Scientist: The target is a putative transcriptional regulator from Methanoregula: MNKKALLTFTKKDEEFVSALVATGTPRTVARVLVYLFKNTEGTMREIEHGTDLNEPQVSIALKHMEDHDWISVSAVAGSGMGRPSKKVALKIPVREIVDMIEEAQKSAIENRLALLKKAKGYVA

The starting antibody Fv, numbered sequentially along each chain, with H: and L: marking heavy and light residues and target residues unprefixed, is: VH: EVQLVESGGGLVQPGGSLRLSCAASGFDLSYRFIHWVRQSPGKGLEWVARIRSYNDDIRYADSVKGRFTISADTSKNTAYLQMNSLRAEDTAIYYCSRELGGFGEGFGYWGQGTLVTVSS VL: DIQMTQSPILLSASVGDRVTITCRASQDVSNKLAWYQQRTNGSPRLLIYSATNLNSGVPSRFSGSRSGTDFTLTISSLQPEDIADYYCQQLYSFPLTFGAGTKVEIK

Folding the sequences together gives this model.
Amino acid sequence: MNKKALLTFTKKDEEFVSALVATGTPRTVARVLVYLFKNTEGTMREIEHGTDLNEPQVSIALKHMEDHDWISVSAVAGSGMGRPSKKVALKIPVREIVDMIEEAQKSAIENRLALLKKAKGYVA
Amino acid sequence: EVQLVESGGGLVQPGGSLRLSCAASGFDLSYRFIHWVRQSPGKGLEWVARIRSYNDDIRYADSVKGRFTISADTSKNTAYLQMNSLRAEDTAIYYCSRELGGFGEGFGYWGQGTLVTVSS
Amino acid sequence: DIQMTQSPILLSASVGDRVTITCRASQDVSNKLAWYQQRTNGSPRLLIYSATNLNSGVPSRFSGSRSGTDFTLTISSLQPEDIADYYCQQLYSFPLTFGAGTKVEIK
């Protein structure tokens, strides 16, 4: 049997998820990030159970995270049960991922403010 | 404020060696990809190498493989490009750069560049 | 290697003109494409990342678009300070290749 996640989401974990979502991170991505903050790695089943997300939801989140090079996804060839299992691991600490998200949010906010300034010029 | 400062360029004869430095400030270099990119009149912009020292993620362009070595000293927050067996076609301005956010989002930060001239 | 074919090589336009520069990838690069501006004696400056996103501090007259493997940088109203060389770069697969550049000048 694959190792189960040892911790469920605490109130603090749910607050962390909420903060990430409120600042623009998709909820599925935020839940997987918080799971990996606590566990650093996991199989697909461990992540599904630990985040309370179904397989399609986890797959969408992992696609997003792979596109940002935050994680690696590997097939574990020696699983022995017919279909290969997938293992997800952080490539960098979640603290650095949050810094990257913050950097992107600053850029997006500056762009939106510039567009609003332009809009105010039309109604002056 | 994110800053990158290259140094170590100069005039060198073919077959010679030179080490370039990329001093980083405003972020921890070990967790970000640092790239070397060179620019010459004949070839334009050419990606050379990258490193993320936290997990030893290193890549080279084929044109420099075996001759150039990218490395980092995290205690000095500095990346290096050791260039050996230099050829005339290695003559270029060498930039270090960092990606904006994650992989594939573009090189958001660039140094001022350092000139390497390989000539007899 | 993924070849990035940029056109035109030279673009002359008047202040206020709408200017477009195109970049074609030799194969799919997803949205992993960036646009850079380089003024004389300057370093490259990131304008557009992920094909369509405006980088912080870049004027809103710049925009990027994608249709398959064809990418476009648009300057909606050319300004004198936009005289520069412009480059595309794919960041999809190694080596991370650049286009040959487009020189933009005011006529």

Colleague: The structures and binding effects are all predictions, and they may be mistaken.

Scientist: Might L:Phe94→Val, in CDR-L3, make this a weaker binder of the target?

Colleague: Not weaker; it is predicted to be stronger, in fact. Neither the large aromatic ring nor the smaller, branched valine keeps a steady contact with the target, so the contacts do not explain the gain. The valine design becomes the incumbent, the best so far and the base for further mutations.

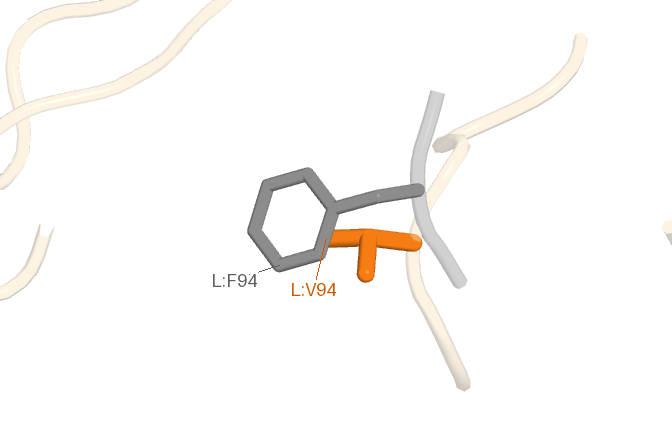
L:Phe94→Val, with the old side chain gray and the new one orange; target residues, blue in close-ups, are too distant to appear here. Throughout, dashed lines are the polar contacts of just the one model drawn; only those that persist from model to model count as bonds in the text.

Scientist: What happens to binding with H:Ser30→Ile/H:Ser53→Pro/L:Val94→Ala?

Colleague: It probably deteriorates sharply. These positions, in CDR-H1, CDR-H2 and CDR-L3, make no lasting target contact in the incumbent, yet the mutant cannot be placed reliably on the target. Proline restricts the backbone and might distort the loop between two contacting residues, H:Arg52 and H:Tyr54, but any of the three mutations could be responsible.

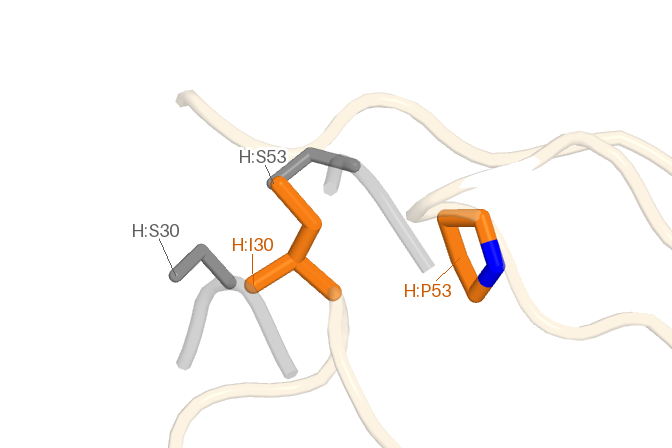
H:Ser30→Ile/H:Ser53→Pro, with no target residue near enough to draw.

Scientist: Predict the consequence of H:Arg98→Asn for target engagement.

Colleague: Probably much weaker engagement. This CDR-H3 arginine forms a salt bridge with Glu103 on a target helix, and with asparagine no dependable binding arrangement emerges. A short, neutral amide presumably lacks both the reach and the charge to replace it.

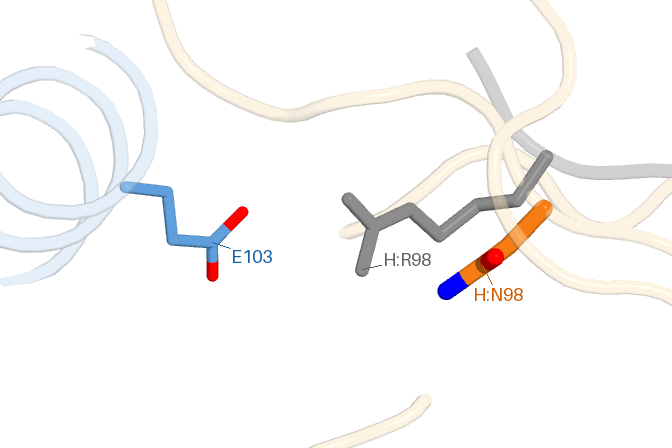
H:Arg98→Asn beside the target's Glu103.

Scientist: I wonder whether L:Lys32→Gly, in CDR-L1, weakens binding.

Colleague: Yes, a weaker binder is predicted. The lysine rests against Asp67 and donates a hydrogen bond to its backbone, whereas the glycine mutant's position on the target is uncertain. Glycine has no side chain for either job and may also loosen the loop.

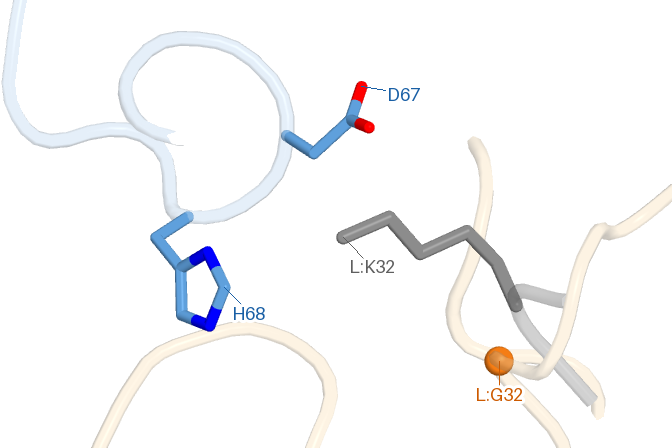
L:Lys32→Gly with the target's Asp67 and His68.

Scientist: What happens when the binder carries H:Glu105→Tyr in CDR-H3?

Colleague: Binding probably improves greatly. The glutamate has no steady partner, while tyrosine hydrogen-bonds to His68 and lies against both His68 and Ala104. A ring tipped with a hydroxyl seems well suited to this partly polar, partly nonpolar patch. Contacts also appear elsewhere: H:Leu100 touches Glu103, H:Tyr109 hydrogen-bonds to it, and L:Leu54 settles against Asn111. The tyrosine is carried forward.

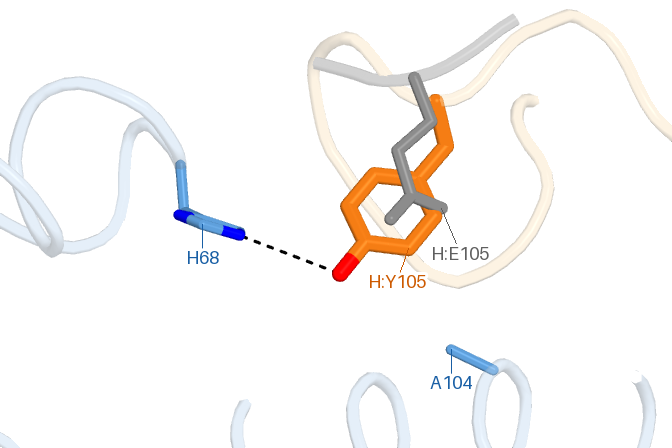
H:Glu105→Tyr with the target's His68 and Ala104.

Scientist: What do you predict for H:Tyr54→Trp/L:Lys32→Glu/L:Leu54→His?

Colleague: Probably far weaker engagement, with no trustworthy model of the complex. In the incumbent, H:Tyr54 in CDR-H2 covers Lys91, Ile92 and Pro93, L:Lys32 holds Asp67, and L:Leu54 in CDR-L2 meets Asn111. A glutamate near Asp67 could be repelled, which would fit the earlier cost of removing that lysine, but this round cannot separate the mutations.

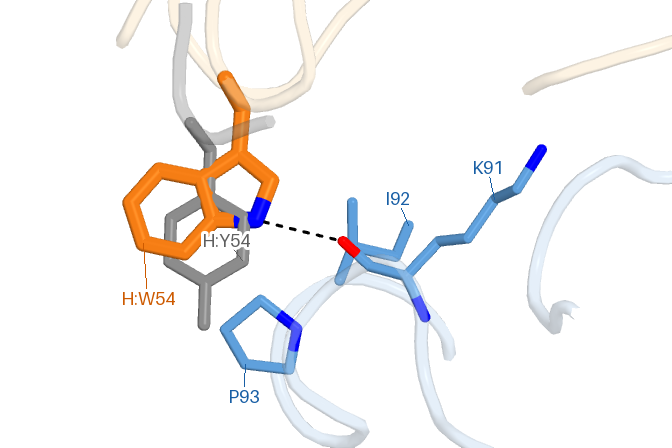
H:Tyr54→Trp with the target's Lys91, Ile92 and Pro93.

Scientist: Could you tell me if H:Tyr31→Pro/H:Leu100→Ile/H:Gly101→Asp makes a weaker binder?

Colleague: Yes, a much weaker one is expected. Beforehand, H:Tyr31 in CDR-H1 leans on Pro93 and Glu96, while in CDR-H3, H:Leu100 touches Glu103 and the H:Gly101 backbone hydrogen-bonds to it. Afterwards, the placement is too uncertain to assign contacts. Losing the ring and bringing an acid near Glu103 are both plausible causes, though neither is isolated.

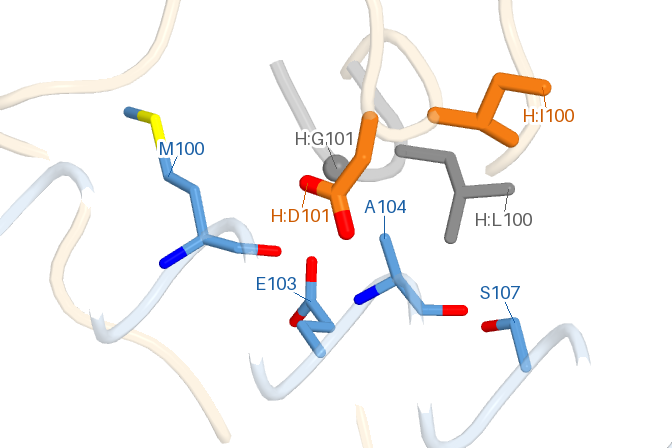
H:Leu100→Ile/H:Gly101→Asp with the target's Met100, Glu103, Ala104 and Ser107.

Scientist: How does binding respond to H:Arg52→Tyr in CDR-H2?

Colleague: It probably deteriorates badly. Arginine pairs with Asp69 and rests on Ile92, although it sits close to the similarly charged Lys91. Tyrosine removes that positive charge, and no convincing complex results. I infer that the salt bridge is worth more than any relief from repulsion.

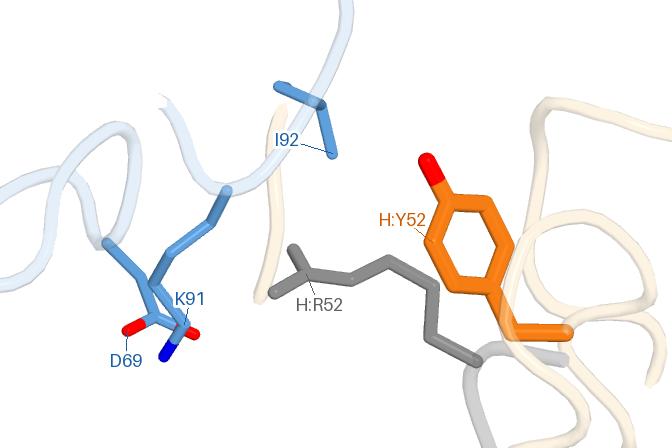
H:Arg52→Tyr with the target's Asp69, Lys91 and Ile92.

Scientist: Predict the effect of H:Arg32→Ser/H:Tyr105→Ser/H:Tyr109→His.

Colleague: Probably much weaker engagement. H:Arg32 in CDR-H1 lies against Met100 and forms a salt bridge with Glu103. In CDR-H3, H:Tyr105 engages His68 and Ala104, and H:Tyr109 hydrogen-bonds to Glu103. The mutant has no reliable bound position. Serines are likely too short to span those gaps, but the loss belongs to the set as a whole.

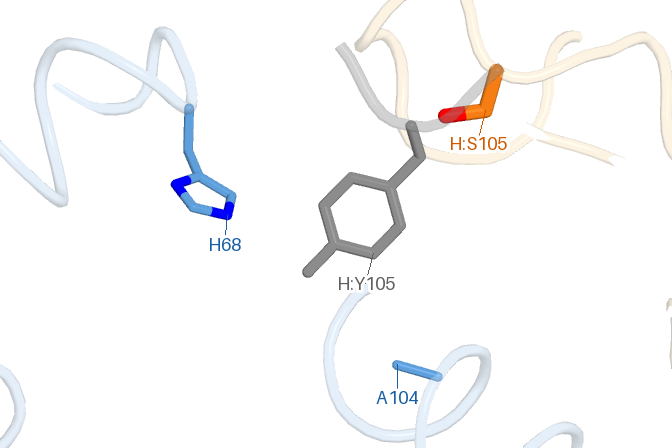
H:Tyr105→Ser with the target's His68 and Ala104.

Scientist: Would H:Tyr54→Gln on its own weaken the binder?

Colleague: Yes, the predicted weakening is large. Tyrosine spreads across the target loop at Lys91, Ile92 and Pro93, while glutamine makes only a hydrogen bond to the Lys91 backbone. H:Tyr105 also loses its packing against His68. One polar link appears to be a poor exchange for a broad aromatic face.

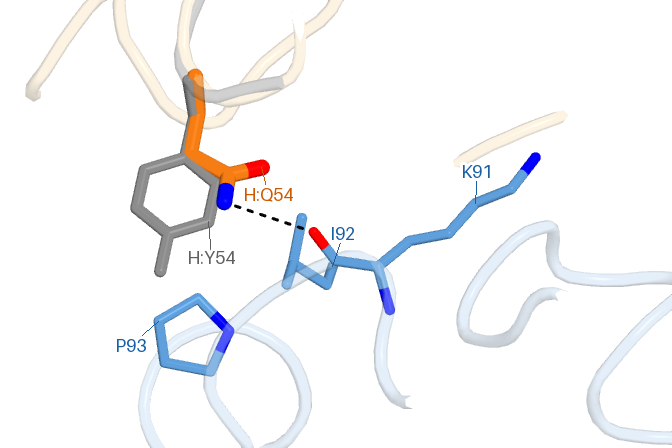
H:Tyr54→Gln with the target's Lys91, Ile92 and Pro93.

Scientist: What becomes of binding with H:Glu99→Lys in CDR-H3?

Colleague: It probably deteriorates severely. A positive charge near Glu103 sounds attractive, but both side chains only graze that residue, and lysine gains no salt bridge. Elsewhere, the L:Ser56 backbone loses its hydrogen bond to Ser107. The glutamate might support the antibody's own loop structure, though the local contacts offer no explanation.

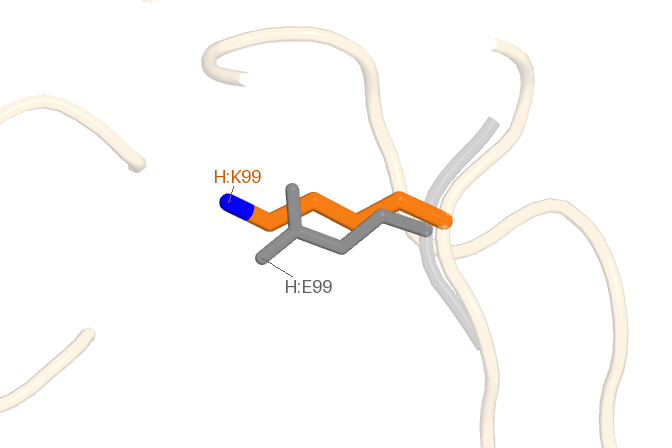
H:Glu99→Lys, with no target residue close enough to show.

Scientist: What consequence do you expect from L:Leu54→Pro?

Colleague: Probably no real change in engagement. Proline still sits against Asn111 but loses leucine's backbone hydrogen bond to it, consistent with having no amide hydrogen. That suggests the bond contributes little here. With no clear gain, the incumbent keeps leucine.

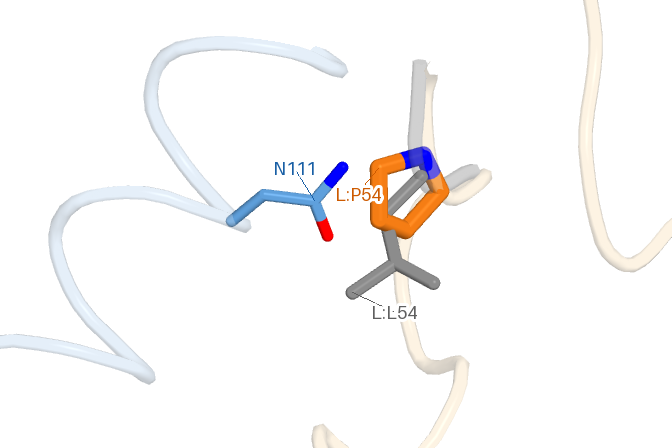
L:Leu54→Pro beside the target's Asn111.

Scientist: I wonder if H:Gly101→Phe/H:Tyr109→Phe/L:Tyr92→Asn gives a weaker binder.

Colleague: Not weaker; the prediction is stronger, and all three mutations join the incumbent. H:Phe101 trades glycine's backbone hydrogen bond for packing along Glu103, Ala104 and Ser107. H:Phe109 lacks the hydroxyl and loses the bond to Glu103, while position L:92 in CDR-L3 has no steady contact either way. Packing also lapses between H:Leu100 and Glu103, H:Tyr105 and Ala104, and L:Leu54 and Asn111. The new ring on the helix may outweigh these losses, but this round cannot assign the credit.

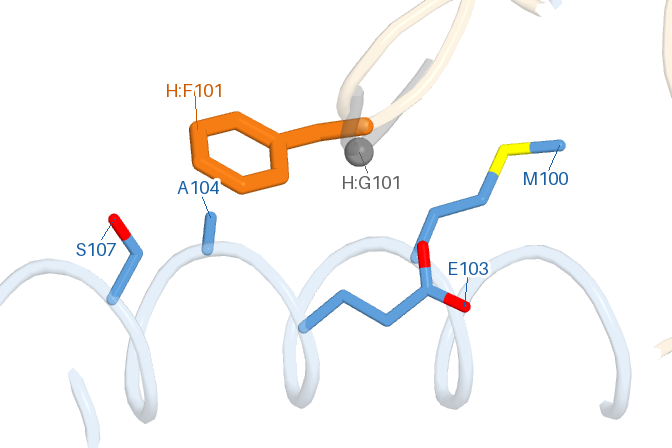
H:Gly101→Phe with the target's Met100, Glu103, Ala104 and Ser107.

Scientist: What happens to binding with H:Arg32→Lys?

Colleague: It probably deteriorates. Lysine preserves the salt bridge with Glu103 but gives up the contact with Met100. Charge therefore seems to be only part of the job, with arginine's flat guanidinium group perhaps offering a better surface to the methionine.

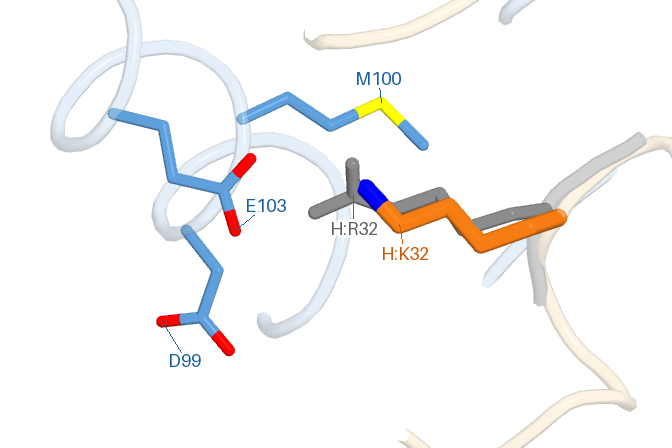
H:Arg32→Lys with the target's Asp99, Met100 and Glu103.

Scientist: Predict how H:Asp57→Asn, in CDR-H2, affects engagement.

Colleague: Engagement is probably weaker. Aspartate sits near the like-charged Asp69, and asparagine removes that apparent repulsion without making a steady contact of its own. The contacts do not account for the loss. Conceivably the acid helps position a neighbor such as H:Arg52.

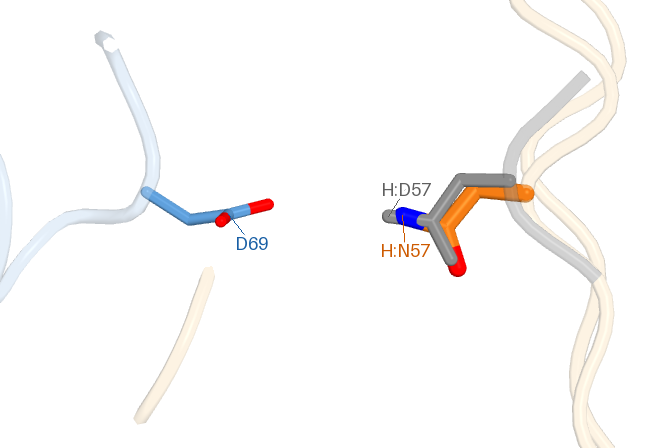
H:Asp57→Asn beside the target's Asp69.

Scientist: Might H:Phe101→Gln make the binder weaker?

Colleague: Yes, it is predicted to be far weaker. Phenylalanine spans Glu103, Ala104 and Ser107, whereas glutamine retains only Ala104. This single mutation supports the idea that the ring matters, apparently covering the helix better than a flexible, polar side chain can.

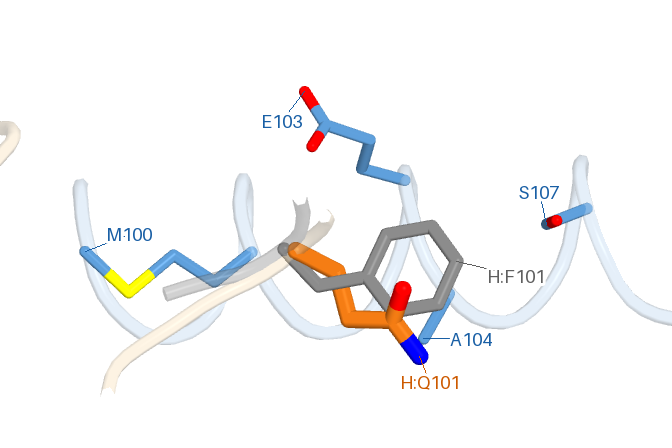
H:Phe101→Gln with the target's Met100, Glu103, Ala104 and Ser107.

Scientist: What happens when the binder carries H:Tyr54→Arg?

Colleague: Binding probably deteriorates. Arginine keeps the contact with Pro93 but loses Lys91 and Ile92, and a new salt bridge between L:Lys32 and Asp67 seemingly fails to compensate. As with glutamine here, reduced coverage of the target loop is the likely cause.

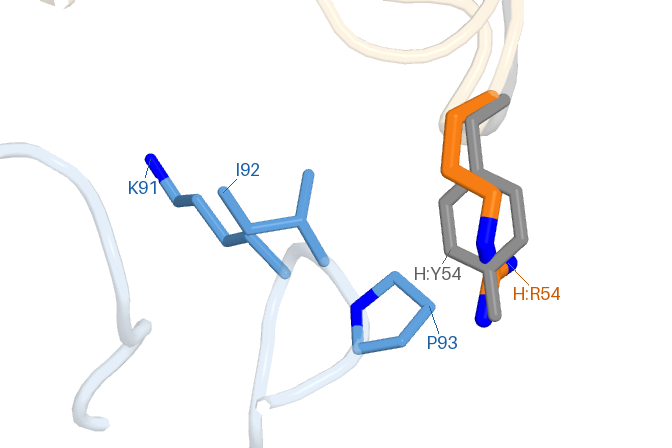
H:Tyr54→Arg with the target's Lys91, Ile92 and Pro93.

Scientist: Which design comes out best overall?

Colleague: The incumbent, with H:Gly101→Phe/H:Glu105→Tyr/H:Tyr109→Phe/L:Tyr92→Asn/L:Phe94→Val. It is predicted to bind far better than the start, and its interface is modelled with confidence. Its sequence is: VH: EVQLVESGGGLVQPGGSLRLSCAASGFDLSYRFIHWVRQSPGKGLEWVARIRSYNDDIRYADSVKGRFTISADTSKNTAYLQMNSLRAEDTAIYYCSRELFGFGYGFGFWGQGTLVTVSS VL: DIQMTQSPILLSASVGDRVTITCRASQDVSNKLAWYQQRTNGSPRLLIYSATNLNSGVPSRFSGSRSGTDFTLTISSLQPEDIADYYCQQLNSVPLTFGAGTKVEIK

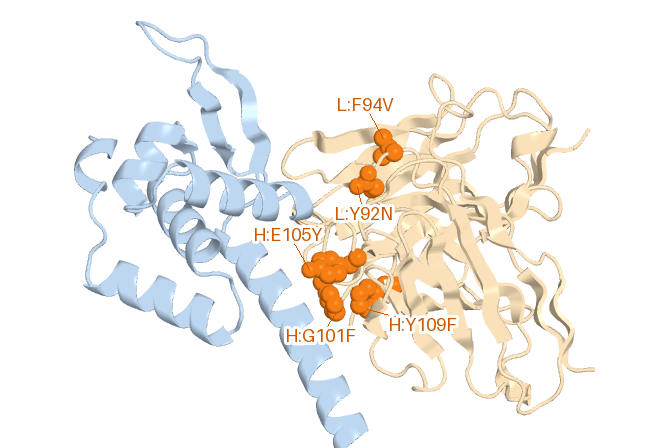
The whole final complex, with the target pale blue, the binder pale orange and side chains that differ from the start as orange spheres.

Scientist: So what does this target want from a binder?

Colleague: The predictions favor arginines facing its acids: H:Arg32 and H:Arg98 at Glu103, and H:Arg52 at Asp69. Even lysine falls short at H:32. They also favor aromatic rings, with H:Tyr54 across Lys91 to Pro93, H:Phe101 along the helix around Ala104, and H:Tyr105 both packing and hydrogen-bonding at His68. L:Lys32 appears worth keeping for its reach to the Asp67 backbone.

H:Tyr31 and H:Phe103 add packing, and L:Ser56 and the framework residue L:Ser60 hydrogen-bond to Glu110 and Lys118 respectively, though none is tested alone. L:54 tolerates proline, and valine is preferred to phenylalanine at L:94 despite making no steady contact.

The predictions argue against replacing the contacting rings with flexible polar side chains or removing the salt bridges. They also discourage altering H:Asp57 or H:Glu99 merely because a target acid lies nearby.